The surface this binder covers is a long, mostly helical face of a DUF5082 domain-containing protein from Streptococcus. Aliphatic side chains run along it, aromatic ones cluster near a loop at one end, and charged residues line the edges. The binder is a helical minibinder of 87 residues.

Target sequence: MGKIVDNEIYAQNARNCQINGDQKKQEADNAGAKIERLNAAKKILEEQLVLLNGKIDGAEKFFNGSAGDWKGDLKNECKFHFERGIKNLSEMENNYQDTLKNINGELVKLKASQIDLLGAAQSFWDQAQSWWNSIQ

Starting binder: MTNEEFLEELRKDMKESHKIFKEKRDKGDDSKNPPKSGELYKEFVNKAEEILEILKILEKIFDTEVFKEVRDDLKKNEDNKEELEDE

The two are predicted to dock like this:
Amino acid sequence: MGKIVDNEIYAQNARNCQINGDQKKQEADNAGAKIERLNAAKKILEEQLVLLNGKIDGAEKFFNGSAGDWKGDLKNECKFHFERGIKNLSEMENNYQDTLKNINGELVKLKASQIDLLGAAQSFWDQAQSWWNSIQ
Amino acid sequence: MTNEEFLEELRKDMKESHKIFKEKRDKGDDSKNPPKSGELYKEFVNKAEEILEILKILEKIFDTEVFKEVRDDLKKNEDNKEELEDE
């Protein structure tokens, strides 16, 4: 009676540990999927911000350099609108740079969580094996 | 002000600058030392249009589900910062 009851308890404990390990593995896989999506978003955002920076810089250099001796009411009118547009562009670029920083922060958190979840899964699977090994 | 509001203001400014540049150049206004070739006028117009194309791409990217998650995370981080400041 004691040995048979003990073996049934050990088998149930092993199955429970396997379920818990499998749950932790699924959570780690879900984190991995989000990491992949955020990495793809980060790549696109970085590429577009490089292009945007180049266009802002080119526009500023055009007005400060290539058209530097242009004078008159037409120049002043165009300069006003262009400078206001450049200011708004720079503010918007800063918002996108902040978004990129938050993506990087989220990636750090997700990678750390994924490592912890995989470690927990392995610990539960090791415990399951220990329970299985206890059966006589 | 939202990113969509910034984009709309920028588009209006670039459209107005483009319109003024074409209208006054075509009417032969009193500008002195204007850019010496039509290529400089064309280059100015092209730069404004290139910026608008990049902004269209960014706008479409930020409508995707992936960036909805990022925007939600930004609001979550801002809420957490307010909680800490209240402690």

Every effect described here rests on how a model scores a predicted interface, so structures and outcomes alike are computed, not measured. Each step mutates the best design so far, which I call the template. Mutated residues always belong to the binder, and the partners they touch belong to the target.

Step 1 is I57K, in the binder's second helix, where Ile57 rests against the target's Gln48. Predicted binding is greatly improved, and this design becomes the template. Lys57 touches the same glutamine, while elsewhere the binder's Ser37 gains a hydrogen bond to Trp70. A polar side chain plausibly suits this polar neighbor better than isoleucine does, though the local contact hardly explains so large an effect.

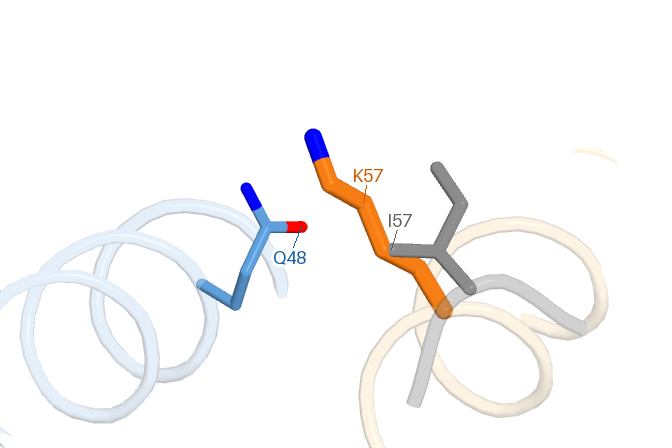
I57K beside Gln48, with the old side chain in gray, the new one in orange and the target in blue. Here and below, any dashes link polar atoms that lie close in one sampled model; a bond that most other predictions lack is treated as absent in the text.

Step 2, K24Y, replaces a first-helix lysine that lies against the target's Asp73 and Leu74. The mutant is superior by the score and is carried forward. Tyr24 meets Trp70 in the target's loop, and the binder's Asp13 and Met14 gain contacts along the same helix. The tyrosine ring probably offers the tryptophan a broader, stiffer surface than lysine can.

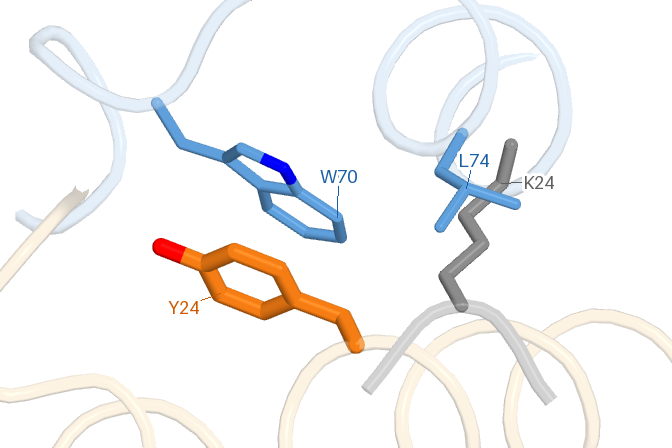
K24Y with target Trp70 and Leu74, the old binder overlaid on the new pose.

Step 3 is I51Y, at a second-helix position that touches the target's Leu89. By the model, this design is far less likely to bind, so Ile51 stays. The tyrosine reaches Ala59, Phe82 and Ile86 but gives up Leu89. My reading is that a long ring with a polar tip fits this hydrophobic spot poorly, even though it finds new neighbors.

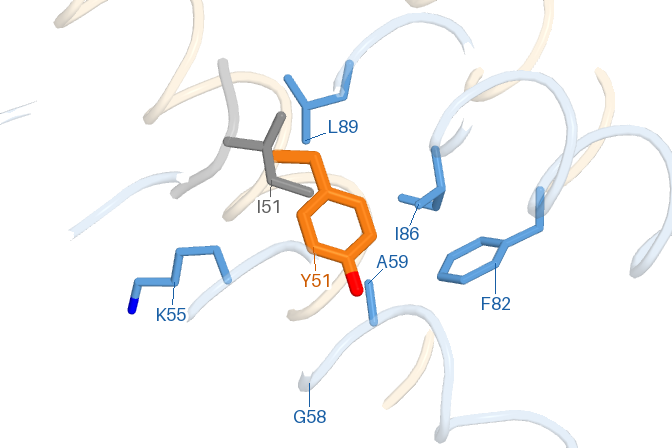
I51Y among target Lys55, Gly58, Ala59, Phe82, Ile86 and Leu89.

Step 4 combines Y24M, E50Y, K57Q and E69Q. In the template, Tyr24 touches Trp70 and Lys57 touches Gln48, while Glu50 and Glu69 form salt bridges with Lys55 and Arg37, respectively. The combination is far inferior by the score and is dropped. The model cannot place this binder reliably, so there are no new contacts to read. Removing two charge pairs and an aromatic contact could be responsible, but no single mutation can be blamed.

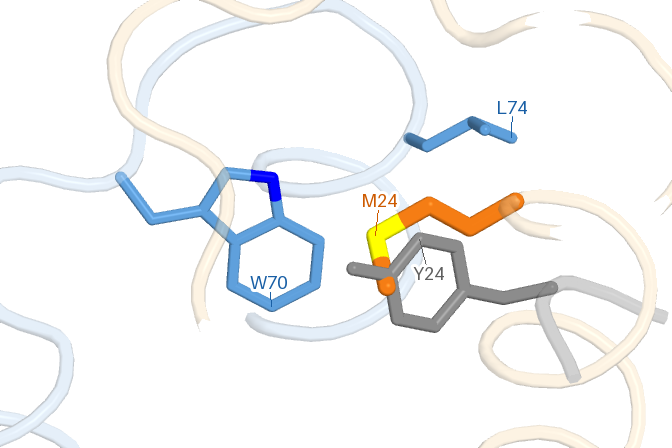
Y24M with target Trp70 and Leu74.

Step 5 brings L10F, F44M, V66D and L74V, one in each binder helix. Leu10 sits on the target's Gly85 and Leu89, Phe44 on Phe62 and Phe82, and Val66 on Arg37 and Leu38, while the binder's Leu74 only grazes Asn102 and Glu106. Predicted binding is stronger, and all four mutations enter the template.

Phe10 keeps the same partners, perhaps filling the room that glycine leaves on a helix surface. Met44 holds both phenylalanines and adds Cys78, Asp66 forms a salt bridge with Arg37, and Val74 has no consistent partner. Closer packing and the new charge pair are both plausible contributors, but this step cannot separate them.

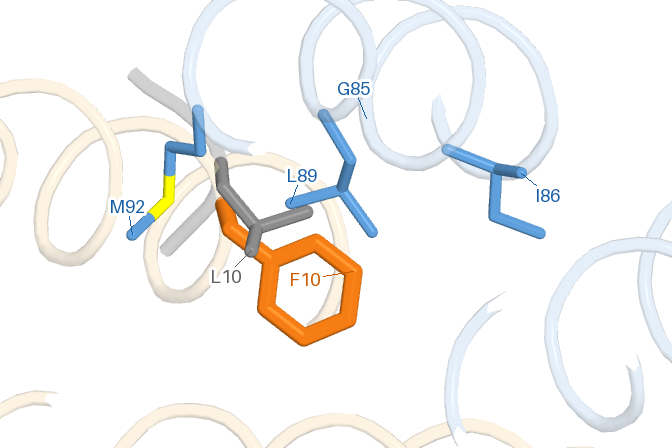
L10F against target Gly85, Ile86, Leu89 and Met92.

Step 6 makes M1R, F10Y, E23V and K47I. Beforehand, the binder's terminal Met1 brushes Asn95, Phe10 covers Gly85 and Leu89, Glu23 touches Leu74, and Lys47 lies across Gly58, Ala59 and Phe62. Predicted binding is essentially unchanged, and the template stays. Arg1 pairs with Glu91, Tyr10 and Val23 keep the old partners, and Ile47 trades Gly58 for Phe82. A salt bridge from a flexible chain end may be worth little, or gains and losses may cancel.

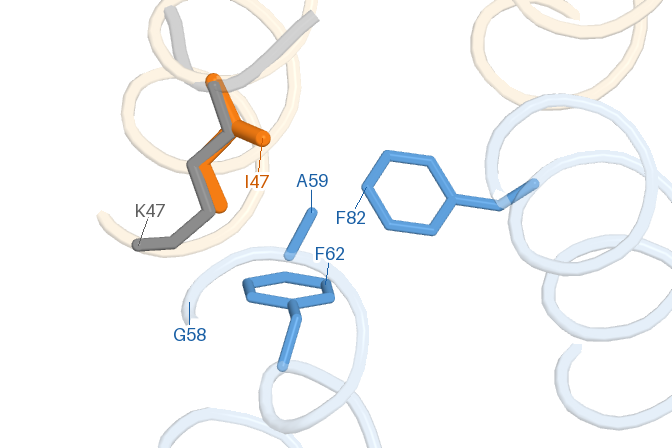
K47I near target Gly58, Ala59, Phe62 and Phe82.

Step 7 is L40Y, in the second helix, where Leu40 nestles against the target's Phe62, Ser66 and Ala67. Predicted binding is much weaker, and the leucine is kept. Tyr40 retains only Phe62, the binder's Glu43 loses its hydrogen bond to Ser66, and its Ser17 comes away from His81 and Phe82. The ring seems too bulky to sit beside the loop without disturbing both binder helices.

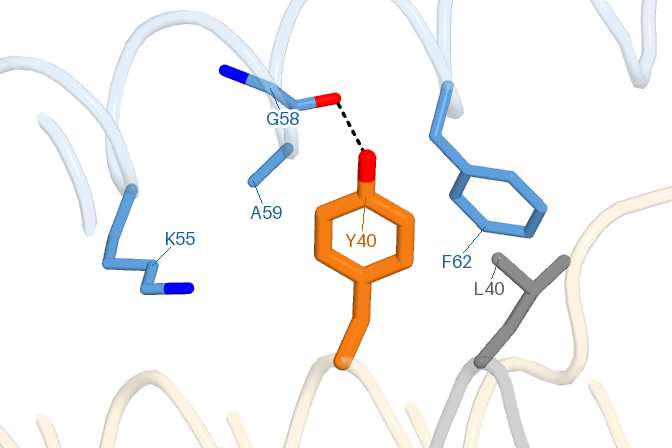
L40Y with target Lys55, Gly58, Ala59 and Phe62, the old binder overlaid on the new pose.

Step 8, F21G, removes a first-helix ring that contacts the target's Trp70 and Cys78. The score rates the result far inferior, so Phe21 remains. Gly21 makes no lasting contact. The likely cost is lost hydrophobic packing, and glycine also tends to destabilize helices.

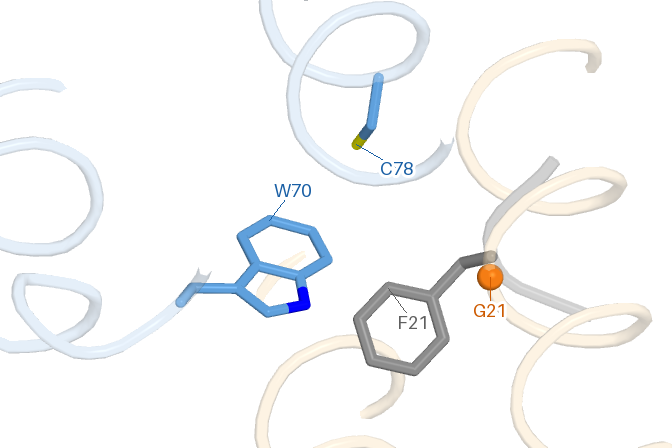
F21G beside target Trp70 and Cys78.

Step 9 reverses a charge in the second helix with E43K. Glu43 leans on the target's Phe62 and hydrogen-bonds to Ser66. The model finds the mutant much less likely to bind, and it is set aside. Lys43 still touches Phe62, but the hydrogen bond is gone. A carboxylate can accept a bond from serine's hydroxyl and a charged amine cannot, which may be the difference.

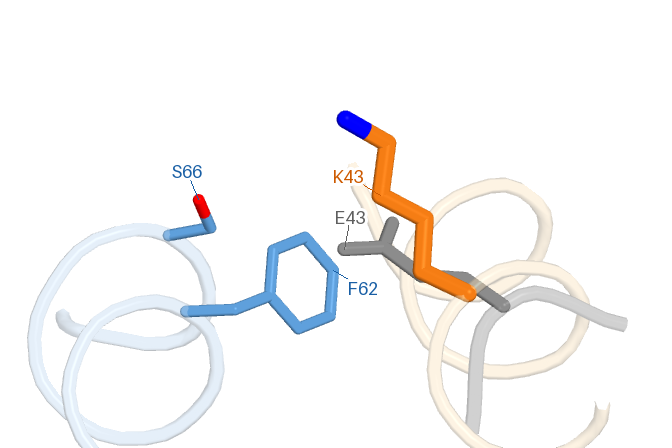
E43K next to target Phe62 and Ser66.

Step 10 groups L7A, M14A and S17L in the first helix with L55F in the second. Leu7 skims the target's Met92, Met14 touches Phe82, Ser17 sits against Cys78, His81 and Phe82, and Leu55 meets Leu52, Leu89 and Met92. Predicted binding is sharply reduced, and none is kept. Ala14 loses Phe82 and Leu17 loses Cys78, while Ala7 and Phe55 have the same partners as before. The binder's Phe21 also leaves Trp70. Redistributing bulk may unseat the first helix, though the individual effects are unresolved.

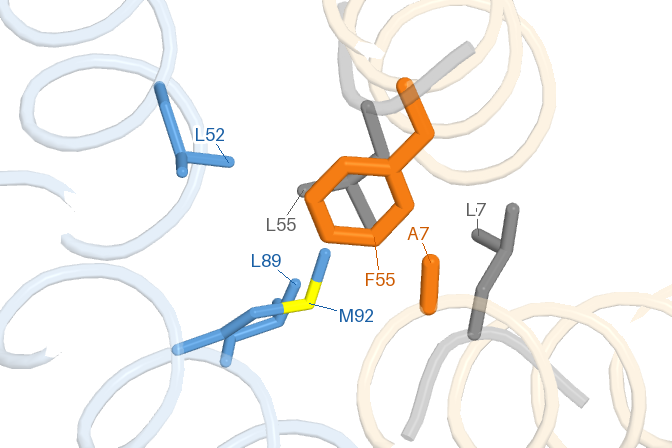
L55F and L7A with target Leu52, Leu89 and Met92.

Step 11 is V70Y, in the third helix. Val70 touches the target's Asn102 and Ile103, and its backbone hydrogen-bonds to Asn102. The two designs are about level by the score, so valine stays. Tyr70 lies on Thr99 and Ile103 without that hydrogen bond, and the binder's Glu69 takes over the Arg37 salt bridge from Asp66. This looks like an exchange of comparable contacts.

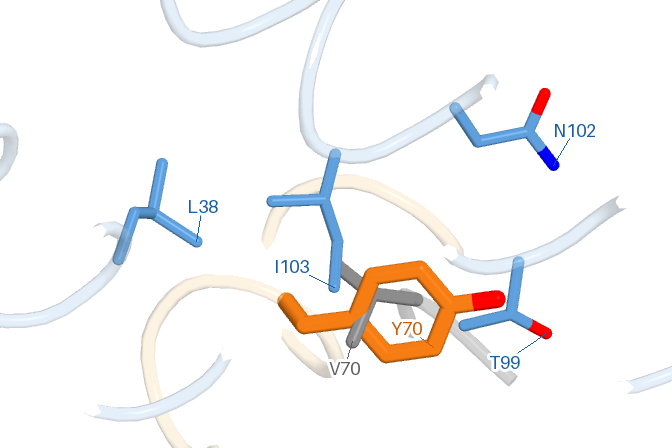
V70Y with target Leu38, Thr99, Asn102 and Ile103, the old binder overlaid on the new pose.

Step 12, L40F, returns to the leucine that touches the target's Phe62, Ser66 and Ala67. Predicted binding is greatly reduced, leaving the template as it is. Phe40 keeps those partners and adds Phe63, but the binder's Met14 and Ser17 lose Phe82, and Ser17 also loses His81. Since tyrosine has a similar effect on Ser17, ring bulk is a likelier culprit than the hydroxyl.

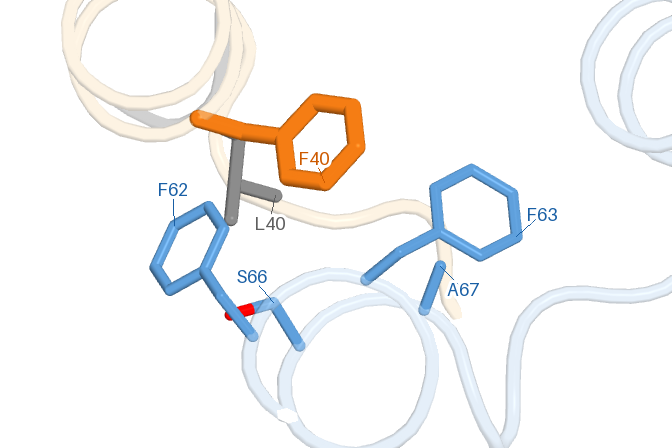
L40F among target Phe62, Phe63, Ser66 and Ala67.

Step 13 is I61L, near the end of the second helix, where Ile61 contacts the target's Ile44. By the model, binding is about as likely as before, and the mutation is not adopted. Leu61 reaches Ala41 and Leu45 as well as Ile44. Either aliphatic isomer apparently covers this patch adequately.

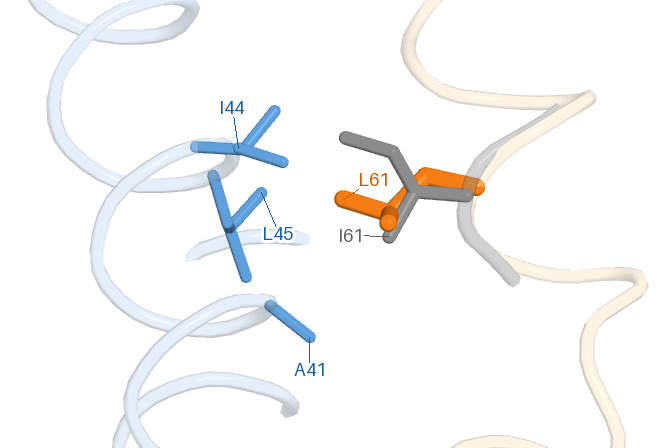
I61L beside target Ala41, Ile44 and Leu45.

Step 14, M44F, restores the starting residue where Met44 touches the target's Phe62, Cys78 and Phe82. The reversion is inferior by the score, so methionine is retained. Phe44 contacts Phe63 in place of Cys78, and the binder's Tyr24 and Lys47 lose Leu74 and Ala59, respectively. This isolates one mutation from step 5 and supports a contribution from Met44, probably because its flexible chain adapts to the space between the target's rings.

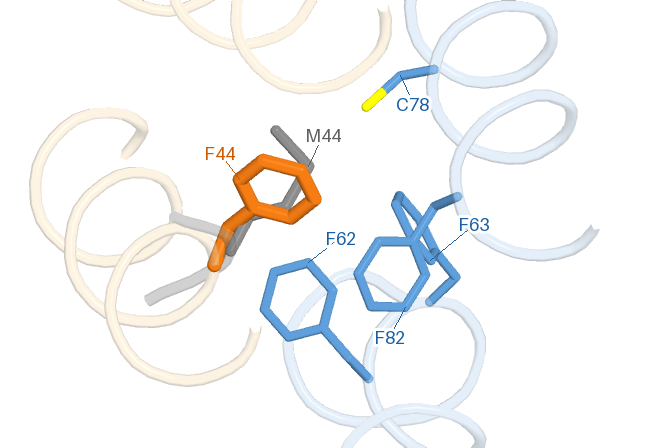
M44F with target Phe62, Phe63, Cys78 and Phe82.

Step 15 is V70F, again replacing the valine that sits on the target's Asn102 and Ile103. Predicted binding is far weaker, and Val70 stays. Phe70 spreads over Leu38, Asn102, Ile103 and Glu106 but lacks the backbone hydrogen bond, and the binder's Asp73 approaches the like-charged Glu106. Both drawbacks also appear with the tolerated tyrosine, so neither they nor ring size explain the gap. Tyrosine's hydroxyl may simply suit these partly polar surroundings better.

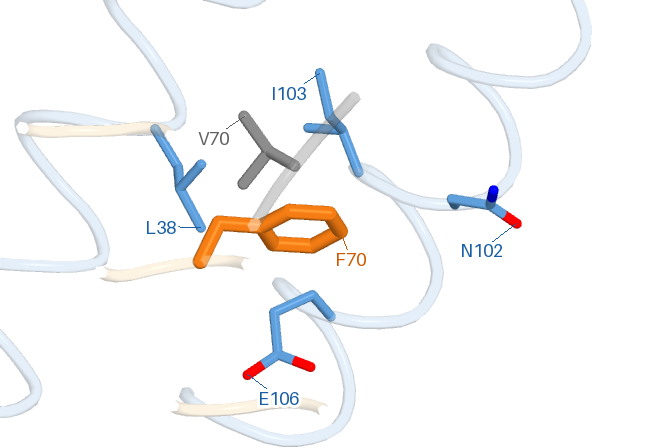
V70F with target Leu38, Asn102, Ile103 and Glu106, the old binder overlaid on the new pose.

Step 16 combines I20V, K57S, E59W and K76S. Ile20 touches the target's Leu74, Glu77 and Cys78, Lys57 touches Gln48, Glu59 hydrogen-bonds to Tyr96, and Lys76, in the fourth helix, has no regular partner. There is little change in predicted binding, and the template holds. Val20 keeps the same neighbors, Ser57 and Trp59 only graze theirs, and Ser76 remains unengaged. Unless effects cancel, neither the Glu59 hydrogen bond nor lysine itself at position 57 seems essential.

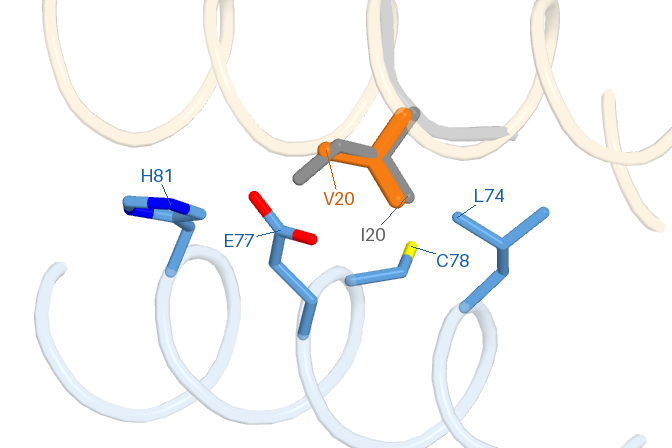
I20V near target Leu74, Glu77, Cys78 and His81.

Step 17 makes M14L, S17I, L40Q and V70H. Met14 and Ser17 share the target's Phe82, with Ser17 also on Cys78 and His81. Leu40 contacts Phe62, Ser66 and Ala67, and Val70 contacts Asn102 and Ile103. This variant is far less likely to bind, by the model, and is discarded. Leu14 loses its grip, Ile17 keeps the serine's partners, Gln40 touches Ala67 and Trp70, and His70 retains only Ile103. Thinner packing on Phe62 and Phe82 is one possible cause, but the four mutations cannot be told apart here.

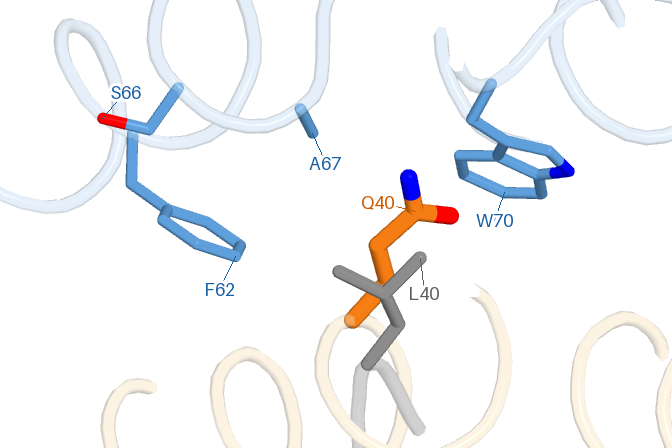
L40Q among target Phe62, Ser66, Ala67 and Trp70.

Step 18 is E50W, at the second-helix glutamate that lies along the target's Lys55 and forms a salt bridge with it. By the score the mutant is far inferior, and Glu50 is kept. Trp50 finds no stable partner and the binder shifts, its Glu43 losing Ser66 and its Met44 losing Phe62. The charge pair likely helps hold this helix in register.

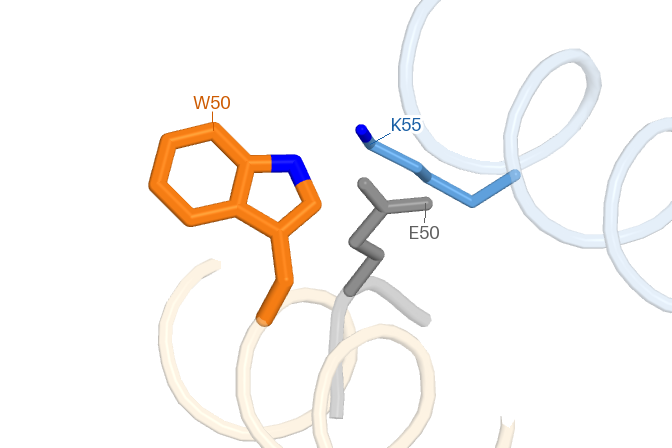
E50W beside target Lys55.

The best design overall is the template from step 5, carrying L10F, K24Y, F44M, I57K, V66D and L74V. Its predicted binding is much stronger than that of the starting design, and the model is confident in its interface.

Final binder: MTNEEFLEEFRKDMKESHKIFKEYRDKGDDSKNPPKSGELYKEMVNKAEEILEILKKLEKIFDTEDFKEVRDDVKKNEDNKEELEDE

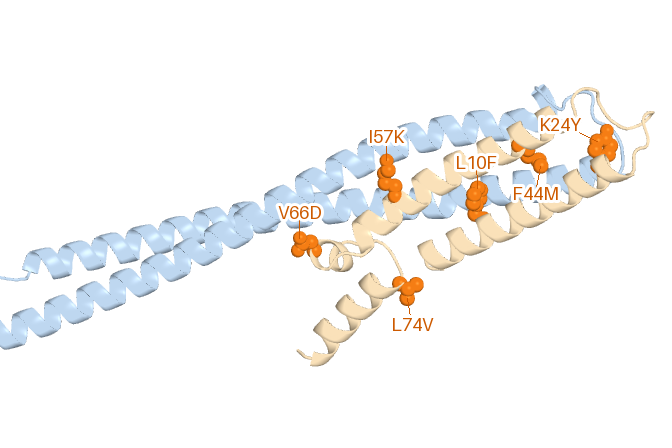
The whole final complex, with the target in pale blue, the binder in pale orange and side chains that differ from the start as orange spheres.

For this target, the predictions favor a binder whose first two helices fit closely around the aromatic cluster of Phe62, Trp70 and Phe82. On the binder, that means rings at positions 21 and 24 facing Trp70, leucine at 40 and flexible methionine at 44, with aliphatic Ile51 farther along against Leu89. Phe10, Met14, the small Ser17 and Leu55 complete this surface, though they are tested only in combinations.

Among polar residues, the model favors the binder's Glu43 for the target's Ser66, Glu50 for Lys55, and lysine over isoleucine at 57, where another polar residue may also serve. Asp66 opposite Arg37 is reasonable but untested alone. The predictions argue against aromatic rings at binder position 40, tyrosine at 51, glycine at 21, phenylalanine at 70, and giving up the acids at 43 and 50. Here a larger side chain often touches more of the target without improving predicted binding, so judge each mutation by what happens along the whole interface.